Side-chain replacements in a minibinder against a Frankiaceae phosphatase domain

The site posed a problem of mixed chemistry: leucine, methionine and proline side chains lay among acidic and basic ones, across both helices and loops. A binder had to cover nonpolar surface without stripping water from charges that it could not pair. The target was a tyrosine specific protein phosphatases domain-containing protein from Frankiaceae, and the starting design was a three-helix minibinder of 81 residues.

Target sequence: MTSLTDPTEAAGAGSAPPLEAPAPPDVAGLVNLRDVGGMTTADGRRTRPGVLYRSEMPKVGDRPPPASTTWPPRTVIDLRSAVERGPDPHPLAALGAEIRVFPLLGDDAAPGRHTVASGAMEAGLQALYVAMVEHAAPQLAGIVDVVAEAPGPVLVHCAAGKDRTGVTIAVLLRLAGVVERDVLDDYAATEQNMRGVIKRLKGHALLPGVSDPERGRELVKTSVAAAEAVIATTDAHPGGVVGWVRDHGAREDSIRRWRERILA

Starting binder sequence: MTFEELVERAERRIREVYGELIKSLNKSEKAVIGLMKGSMLLQLFAGWLQTDDDEELEKYAKKVMDEFDKAVDEFLEERKR

In silico complex, binder last:
Amino acid sequence: MTSLTDPTEAAGAGSAPPLEAPAPPDVAGLVNLRDVGGMTTADGRRTRPGVLYRSEMPKVGDRPPPASTTWPPRTVIDLRSAVERGPDPHPLAALGAEIRVFPLLGDDAAPGRHTVASGAMEAGLQALYVAMVEHAAPQLAGIVDVVAEAPGPVLVHCAAGKDRTGVTIAVLLRLAGVVERDVLDDYAATEQNMRGVIKRLKGHALLPGVSDPERGRELVKTSVAAAEAVIATTDAHPGGVVGWVRDHGAREDSIRRWRERILA
Amino acid sequence: MTFEELVERAERRIREVYGELIKSLNKSEKAVIGLMKGSMLLQLFAGWLQTDDDEELEKYAKKVMDEFDKAVDEFLEERKR
């Protein structure tokens, strides 16, 4: 029933080379980590490097990224649920990062309790992302306040760094005025890293979908249509994405402060 | 435990517990249940990625399924109103 078909699988595929294969057997560090600096806004500015990063889940003992990347981040936004986080401290807390938790899939309800399904409902991943955005709107608004004021660099992550991270990063970049093409290209860049993420987190376990290729594809591939639907949903709101985050609880000056931080 | 085994168990249980009810739902209502299943599958995948210990994964999967059941029950109660 949950078909997550991605009709636009090639978008962004050429923007970054694949990680060198084979990844080390023990995978020494993050393979889906990137800085969202250097992206273009509609008014001709660019995002600053060293402000906002995204990745999959960090692990204890990860080798730090190359010295050109400021590391560790000062602030981590962990998008995972309480069940996912478990009782152990966040791996980057030991390196001094302040951990801020904003679950996007969570406790009180699955996405889809609200009546969003009818508008997008012939597409699995697209509908799921829109439902996630609508369900987690207060969390996303709170994240805007964090990125506006917390010490940087700020890292945003979930388990794989694809779905919840992709939604969050898209909202933050659109709020900064980054053009849709650059937002979608960044989202799609995750796809080439997904095999490395699975290998790093599960070792050589079989990829999902050996017996059901469609389900496996939806879990490891990006869906540009799903990311487009997120952007379209927040753009359609009165006042656009700015109005959307304000109406869901972002502080009045956070958007201005976020733009001042992230834009060169 | 493989991700396929994890998913098969969850989907079998859904068919056994909710199969007849789902048949009685209209198209829009079936779509809502489909979104709940999609969320469940993402959460099962996240746990599978993060947990190598089968006992911990079983506990995790049970919590995910409990949340799915709660969401379905709440949806069905709202439908009655």

All structures and outcomes here were computed predictions, and none was tested by experiment. Each mutant was made from, and compared with, the best design so far, called the template. Replacements always refer to the binder.

1. M36L/W48I/D52L was predicted to impair binding severely. In the template, binder W48 on helix 2 had rested against target K202, A205 and P208, with a backbone hydrogen bond to K202. Binder D52, in the following loop, had formed a salt bridge with the same lysine, while M36 had only grazed target P111. The mutant could not be placed reliably. Losing both a broad aromatic ring and a complementary charge around one lysine was a plausible cause, although the replacements were not separated.

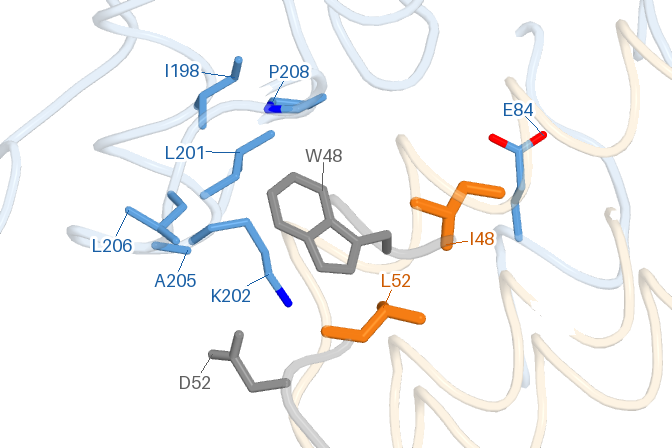
W48I and D52L laid onto the template's pose near target K202, A205 and P208, with old side chains gray, new ones orange and target residues blue. These views use one predicted model apiece and draw its polar contacts as dashes; the description keeps to bonds found in a majority of the models.

2. S39L/Y60F was predicted to improve binding. On binder helix 2, S39 had touched target P111, whereas the new leucine lay against target L128. On helix 3, F60 kept the tyrosine's contacts with target V83 and E84, suggesting that the hydroxyl was dispensable. Pairing two leucines may have buried more nonpolar surface, enough to outweigh a lost salt bridge between binder E74 and target R113, but neither replacement was tested alone. Both entered the template.

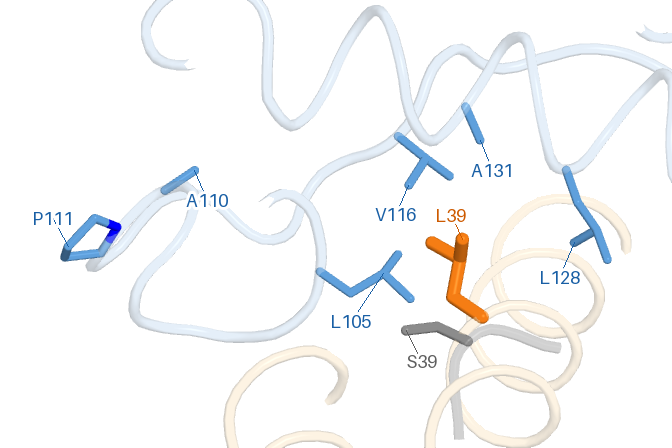
S39L among target L105, P111, V116 and L128.

3. With M36L/G38L, predicted binding improved. Binder G38 on helix 2, having no side chain, had scarcely reached target L128. The leucine in its place met target G124, L125, L128 and E218, while binder position 36 merely exchanged a glancing contact with target H114 for one with G112. Filling vacant space at position 38 was therefore the likelier explanation, though unproven. Elsewhere, binder A31 gained contacts with target M121 and E122, and binder Q50 lost its hydrogen bond to target E84. This mutant became the template.

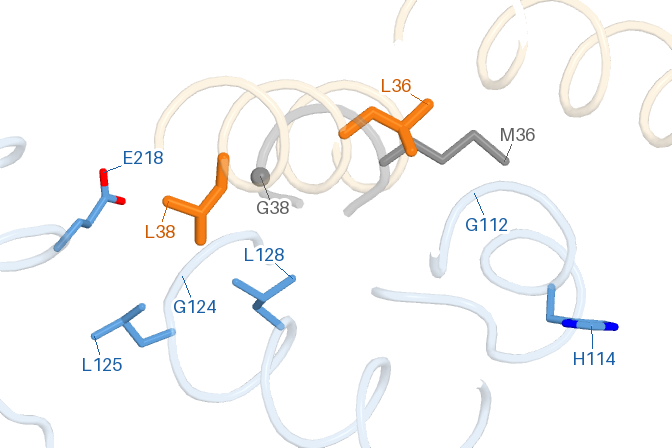
G38L and M36L with target G112, H114, G124, L125, L128 and E218.

4. V17E/T51I left predicted binding essentially unchanged. Binder position 17, on helix 1, made no lasting target contact as either valine or glutamate. Loop position 51 hydrogen-bonded to target K202 through its backbone, which isoleucine could do as readily as threonine. Other contacts shifted in both directions: binder Q50 recovered its hydrogen bond to target E84, while binder A46 lost touch with that residue. The template was retained.

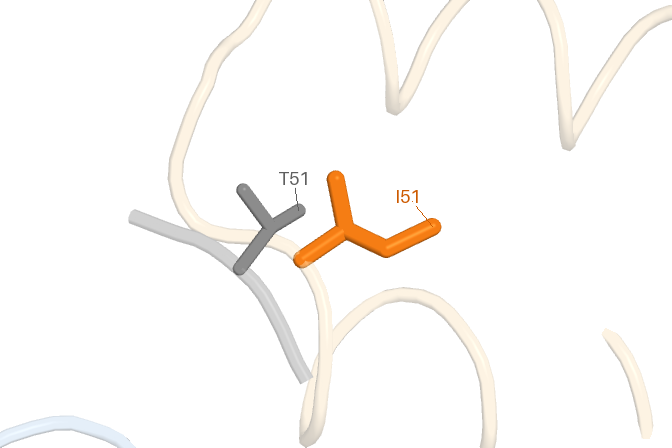
T51I in the binder loop, with no target residue near enough to be drawn.

5. T51Y/D52W greatly impaired modelled binding. Both binder loop residues had engaged target K202, T51 through its backbone and D52 through its charge, and no dependable arrangement emerged for the mutant. Tryptophan could not preserve the salt bridge, and adjacent aromatic rings may also have crowded the loop. Position 51 had accepted isoleucine, which cast more suspicion on D52W without clearing the larger tyrosine.

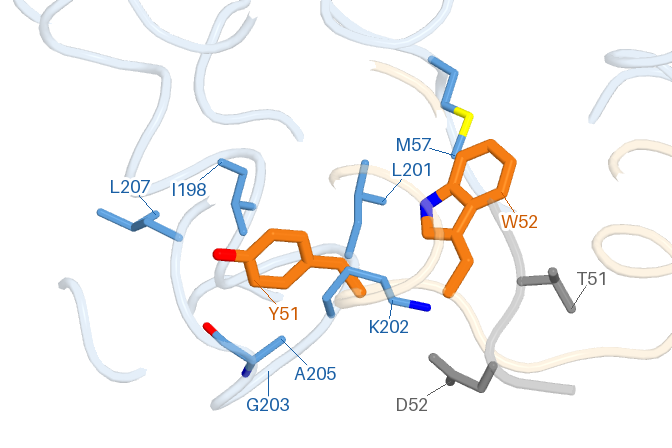
T51Y and D52W laid onto the template's pose beside target M57, L201, K202 and A205.

6. For A31E/L36M, computed binding stayed about level. Binder A31 on helix 2 had sat against target M121 and E122, whereas glutamate only brushed A120 and M121. Restoring methionine at binder position 36 removed a faint contact with target G112. Both positions appeared to lie at the rim of the interface, where a charged or flexible side chain could remain in water. Neither replacement was kept.

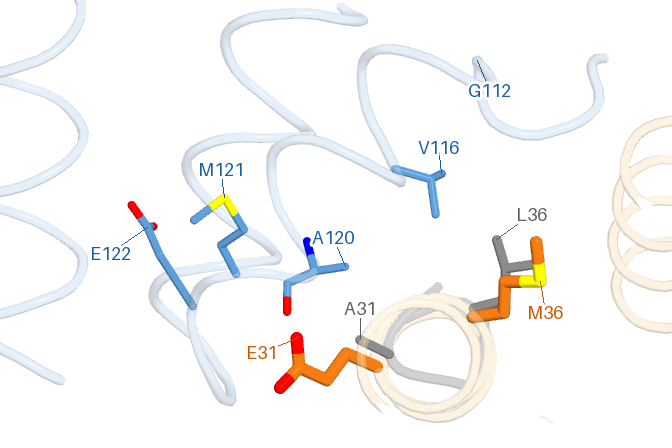
A31E and L36M near target G112, A120, M121 and E122.

7. W48Y/Q50K was predicted to impair binding sharply. Binder Y48 kept the contact and backbone hydrogen bond with target K202, but no longer covered I198 and A205 as tryptophan had. Binder Q50 had touched target M57 and E84 and hydrogen-bonded to R80; lysine retained only the E84 contact. A glutamine amide can accept a hydrogen bond from arginine, whereas a charged lysine cannot and would tend to repel it. The smaller ring, the new charge or both could have been responsible.

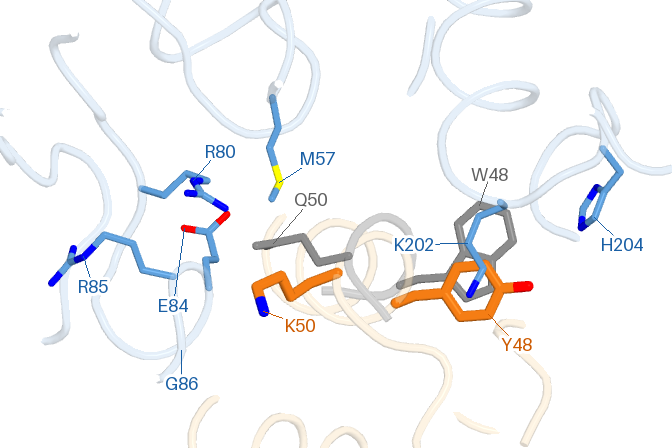
Q50K and W48Y with target M57, R80, E84 and K202.

8. L36M/L41M/W48Q brought a large impairment in predicted binding. Binder L41 on helix 2 had leaned on target R215 and L219, and binder W48 on target I198, K202 and A205. The mutant's position was too uncertain for new contacts to be assigned. L36M had been tolerated in mutant 6 and L41M preserved nonpolar character, so the leading suspect was the exchange of a wide indole ring for a small polar amide.

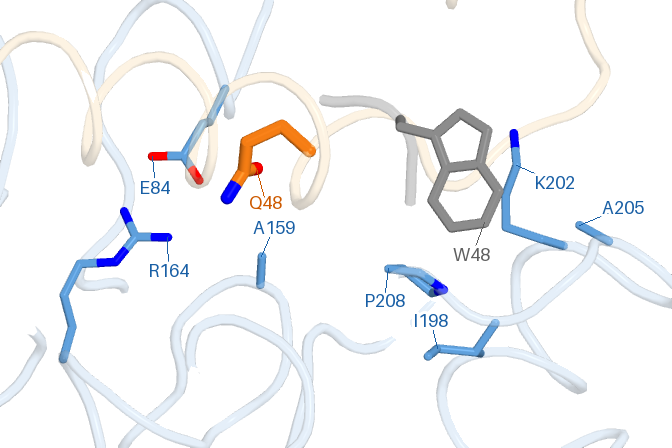
W48Q laid onto the template's pose near target I198, K202, A205 and P208.

9. In S24D/Q43F/W48Y, modelled binding was heavily impaired. Binder S24 on helix 1 had made no persistent target contact, and Q43 on helix 2 had only skimmed target L105 and G106. No trustworthy complex was obtained. The W48Y shared with mutant 7 suggested that tyrosine was a poor substitute for tryptophan, although a bulky phenylalanine beside the target loop or an aspartate within a helix could also have contributed.

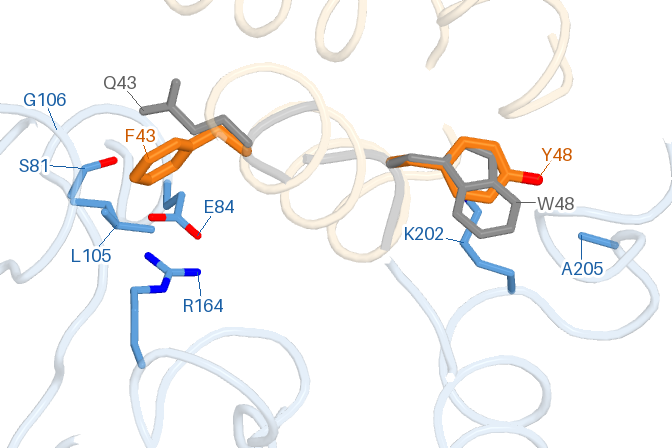
W48Y and Q43F laid onto the template's pose with target L105, G106, K202 and A205.

10. L35F/W48E/Q50M was predicted to impair binding drastically. Binder L35 on helix 2 had fitted against target T115, A127 and L128, where phenylalanine may have been too large. Glutamate removed the ring at binder position 48, and methionine lacked the amide with which Q50 had bonded to target R80. With no reliable placement of the mutant, these explanations remained conjecture, but offering another acid to target K202 did not rescue the combination.

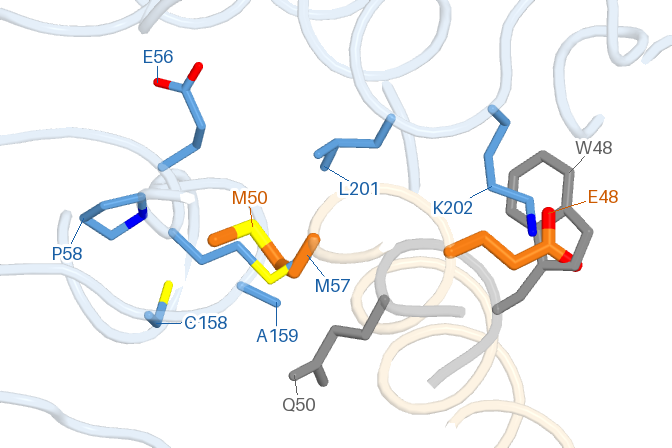
W48E and Q50M laid onto the template's pose near target M57, A159, L201 and K202.

11. L35R/F75R impaired computed binding by a wide margin. The binder shifted on the target. Its R35 gave up the leucine's contacts with target T115, A127 and L128 and only grazed M121, A131 and H135. On binder helix 3, F75 had covered target V116, whereas R75 just reached H114. Binder L38 also parted from target L125. Charged, strongly hydrated side chains seemed ill suited to this largely nonpolar patch.

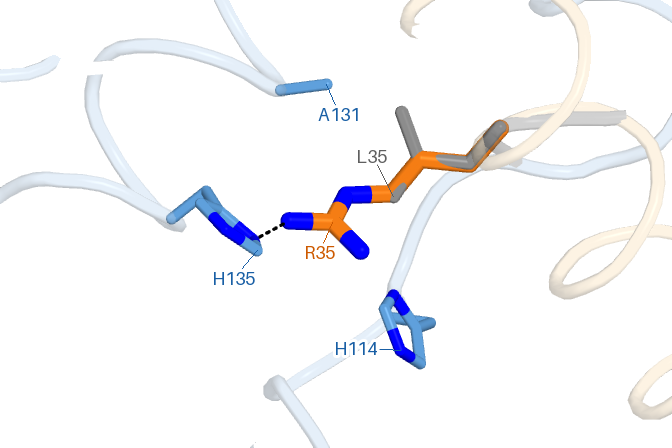
L35R near target H114, A131 and H135, with the old binder laid onto the new pose.

12. For L35M/L41F/L42E, the prediction was strongly impaired binding. Binder M35 still found nonpolar partners in target A120, A127 and A131, but F41 lost the leucine's contact with target R215 and hardly met L219. Binder L42 on helix 2 had lain against target L128 and L219; glutamate instead sat by target L105 and D163. Bringing two carboxylates together at the cost of a hydrophobic contact was the most evident liability, though it was not isolated.

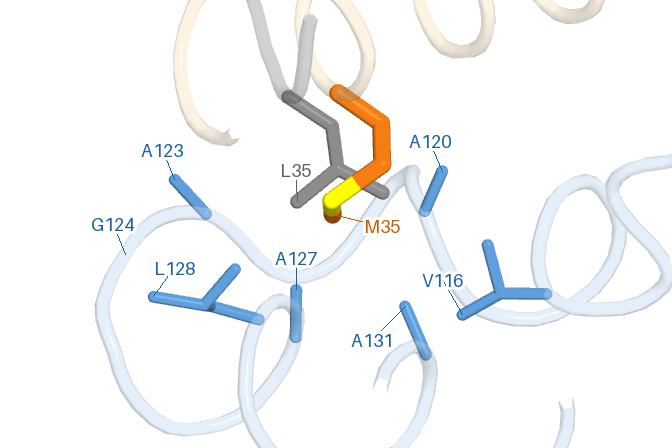
L35M among target A120, A127, L128 and A131.

13. S28M/F45I was expected to impair binding severely. On binder helix 2, S28 had touched target M121, and F45 had occupied a hydrophobic pocket formed by target M194, I198, P208 and L219. The mutant had no well-defined bound position. The shorter, branched isoleucine probably could not span that pocket, although an effect of the longer side chain at position 28 could not be excluded.

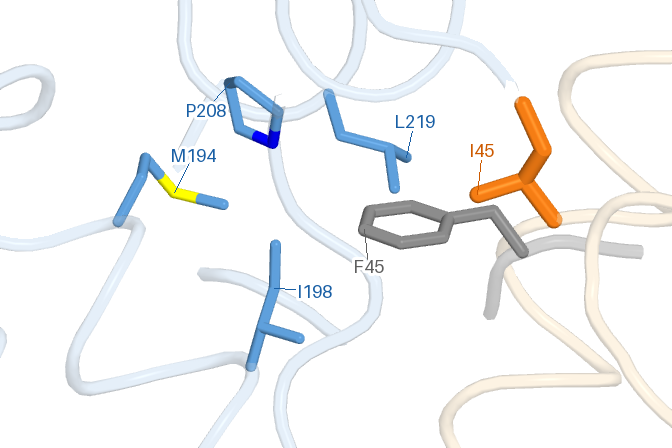
F45I with target M194, I198, P208 and L219.

14. A31K/T51I/K62D improved predicted binding. Binder K31 only brushed target M121, where alanine had contacted both M121 and E122. Binder I51 preserved the backbone hydrogen bond to target K202, and position 62 on helix 3 had no stable target contact before or after. Elsewhere, binder L35 gained target V116, binder L39 regained target L128, and binder Q50 again hydrogen-bonded to target E84, while losing M57. Binder L41 lost its contacts with target R215 and L219. The contacts at the replaced positions did not explain the gain. All three replacements were carried forward.

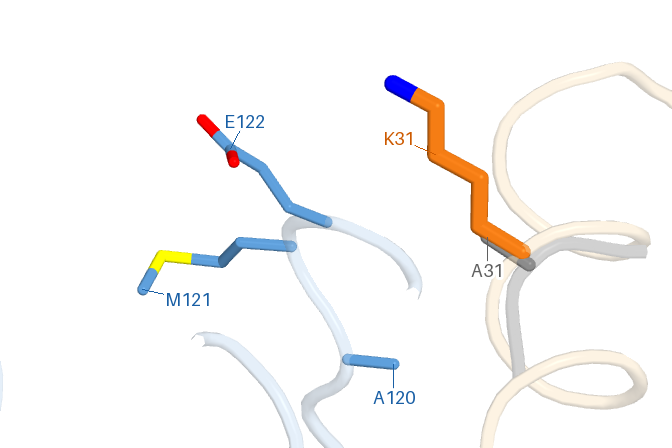
A31K beside target A120, M121 and E122.

Mutant 14 was the best design overall, with predicted binding far better than that of the start and a confidently modelled interface. It carried A31K/M36L/G38L/S39L/T51I/Y60F/K62D.

Final binder sequence: MTFEELVERAERRIREVYGELIKSLNKSEKKVIGLLKLLMLLQLFAGWLQIDDDEELEKFADKVMDEFDKAVDEFLEERKR

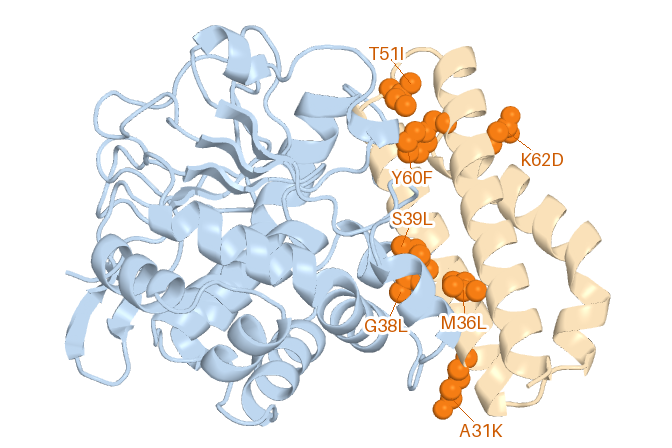
The final complex, with the target pale blue, the binder pale orange and the side chains that differ from the start as orange spheres.

The predictions favored a binder whose helix 2 presented a continuous nonpolar face. Leucines at binder positions 35, 38, 39 and 42 gathered around target L128. Binder F45 filled the pocket of target M194, I198, P208 and L219, binder W48 covered target I198, K202 and A205, and binder L49, which was never varied, met target A160, I198 and L201. Matched polar groups bordered this face: the amide of binder Q50 with target R80 and E84, and the acid of binder D52 with target K202. On the flanking helices, binder F60 lay on target V83 and E84, and the untested F3 on target P208, R215 and L219. Binder E11 and E74, also untested, paired with target R215 and R113 respectively.

Binder positions 17, 31, 36 and 62 tolerated the changes tried, and position 51 accepted isoleucine. With the caution that every mutant combined several replacements, the predictions favored keeping the large rings at 45 and 48, the amide at 50 and the negative charge at 52, and avoiding charged side chains on the nonpolar face, such as arginine at 35 or 75 or an acid at 42 beside target D163.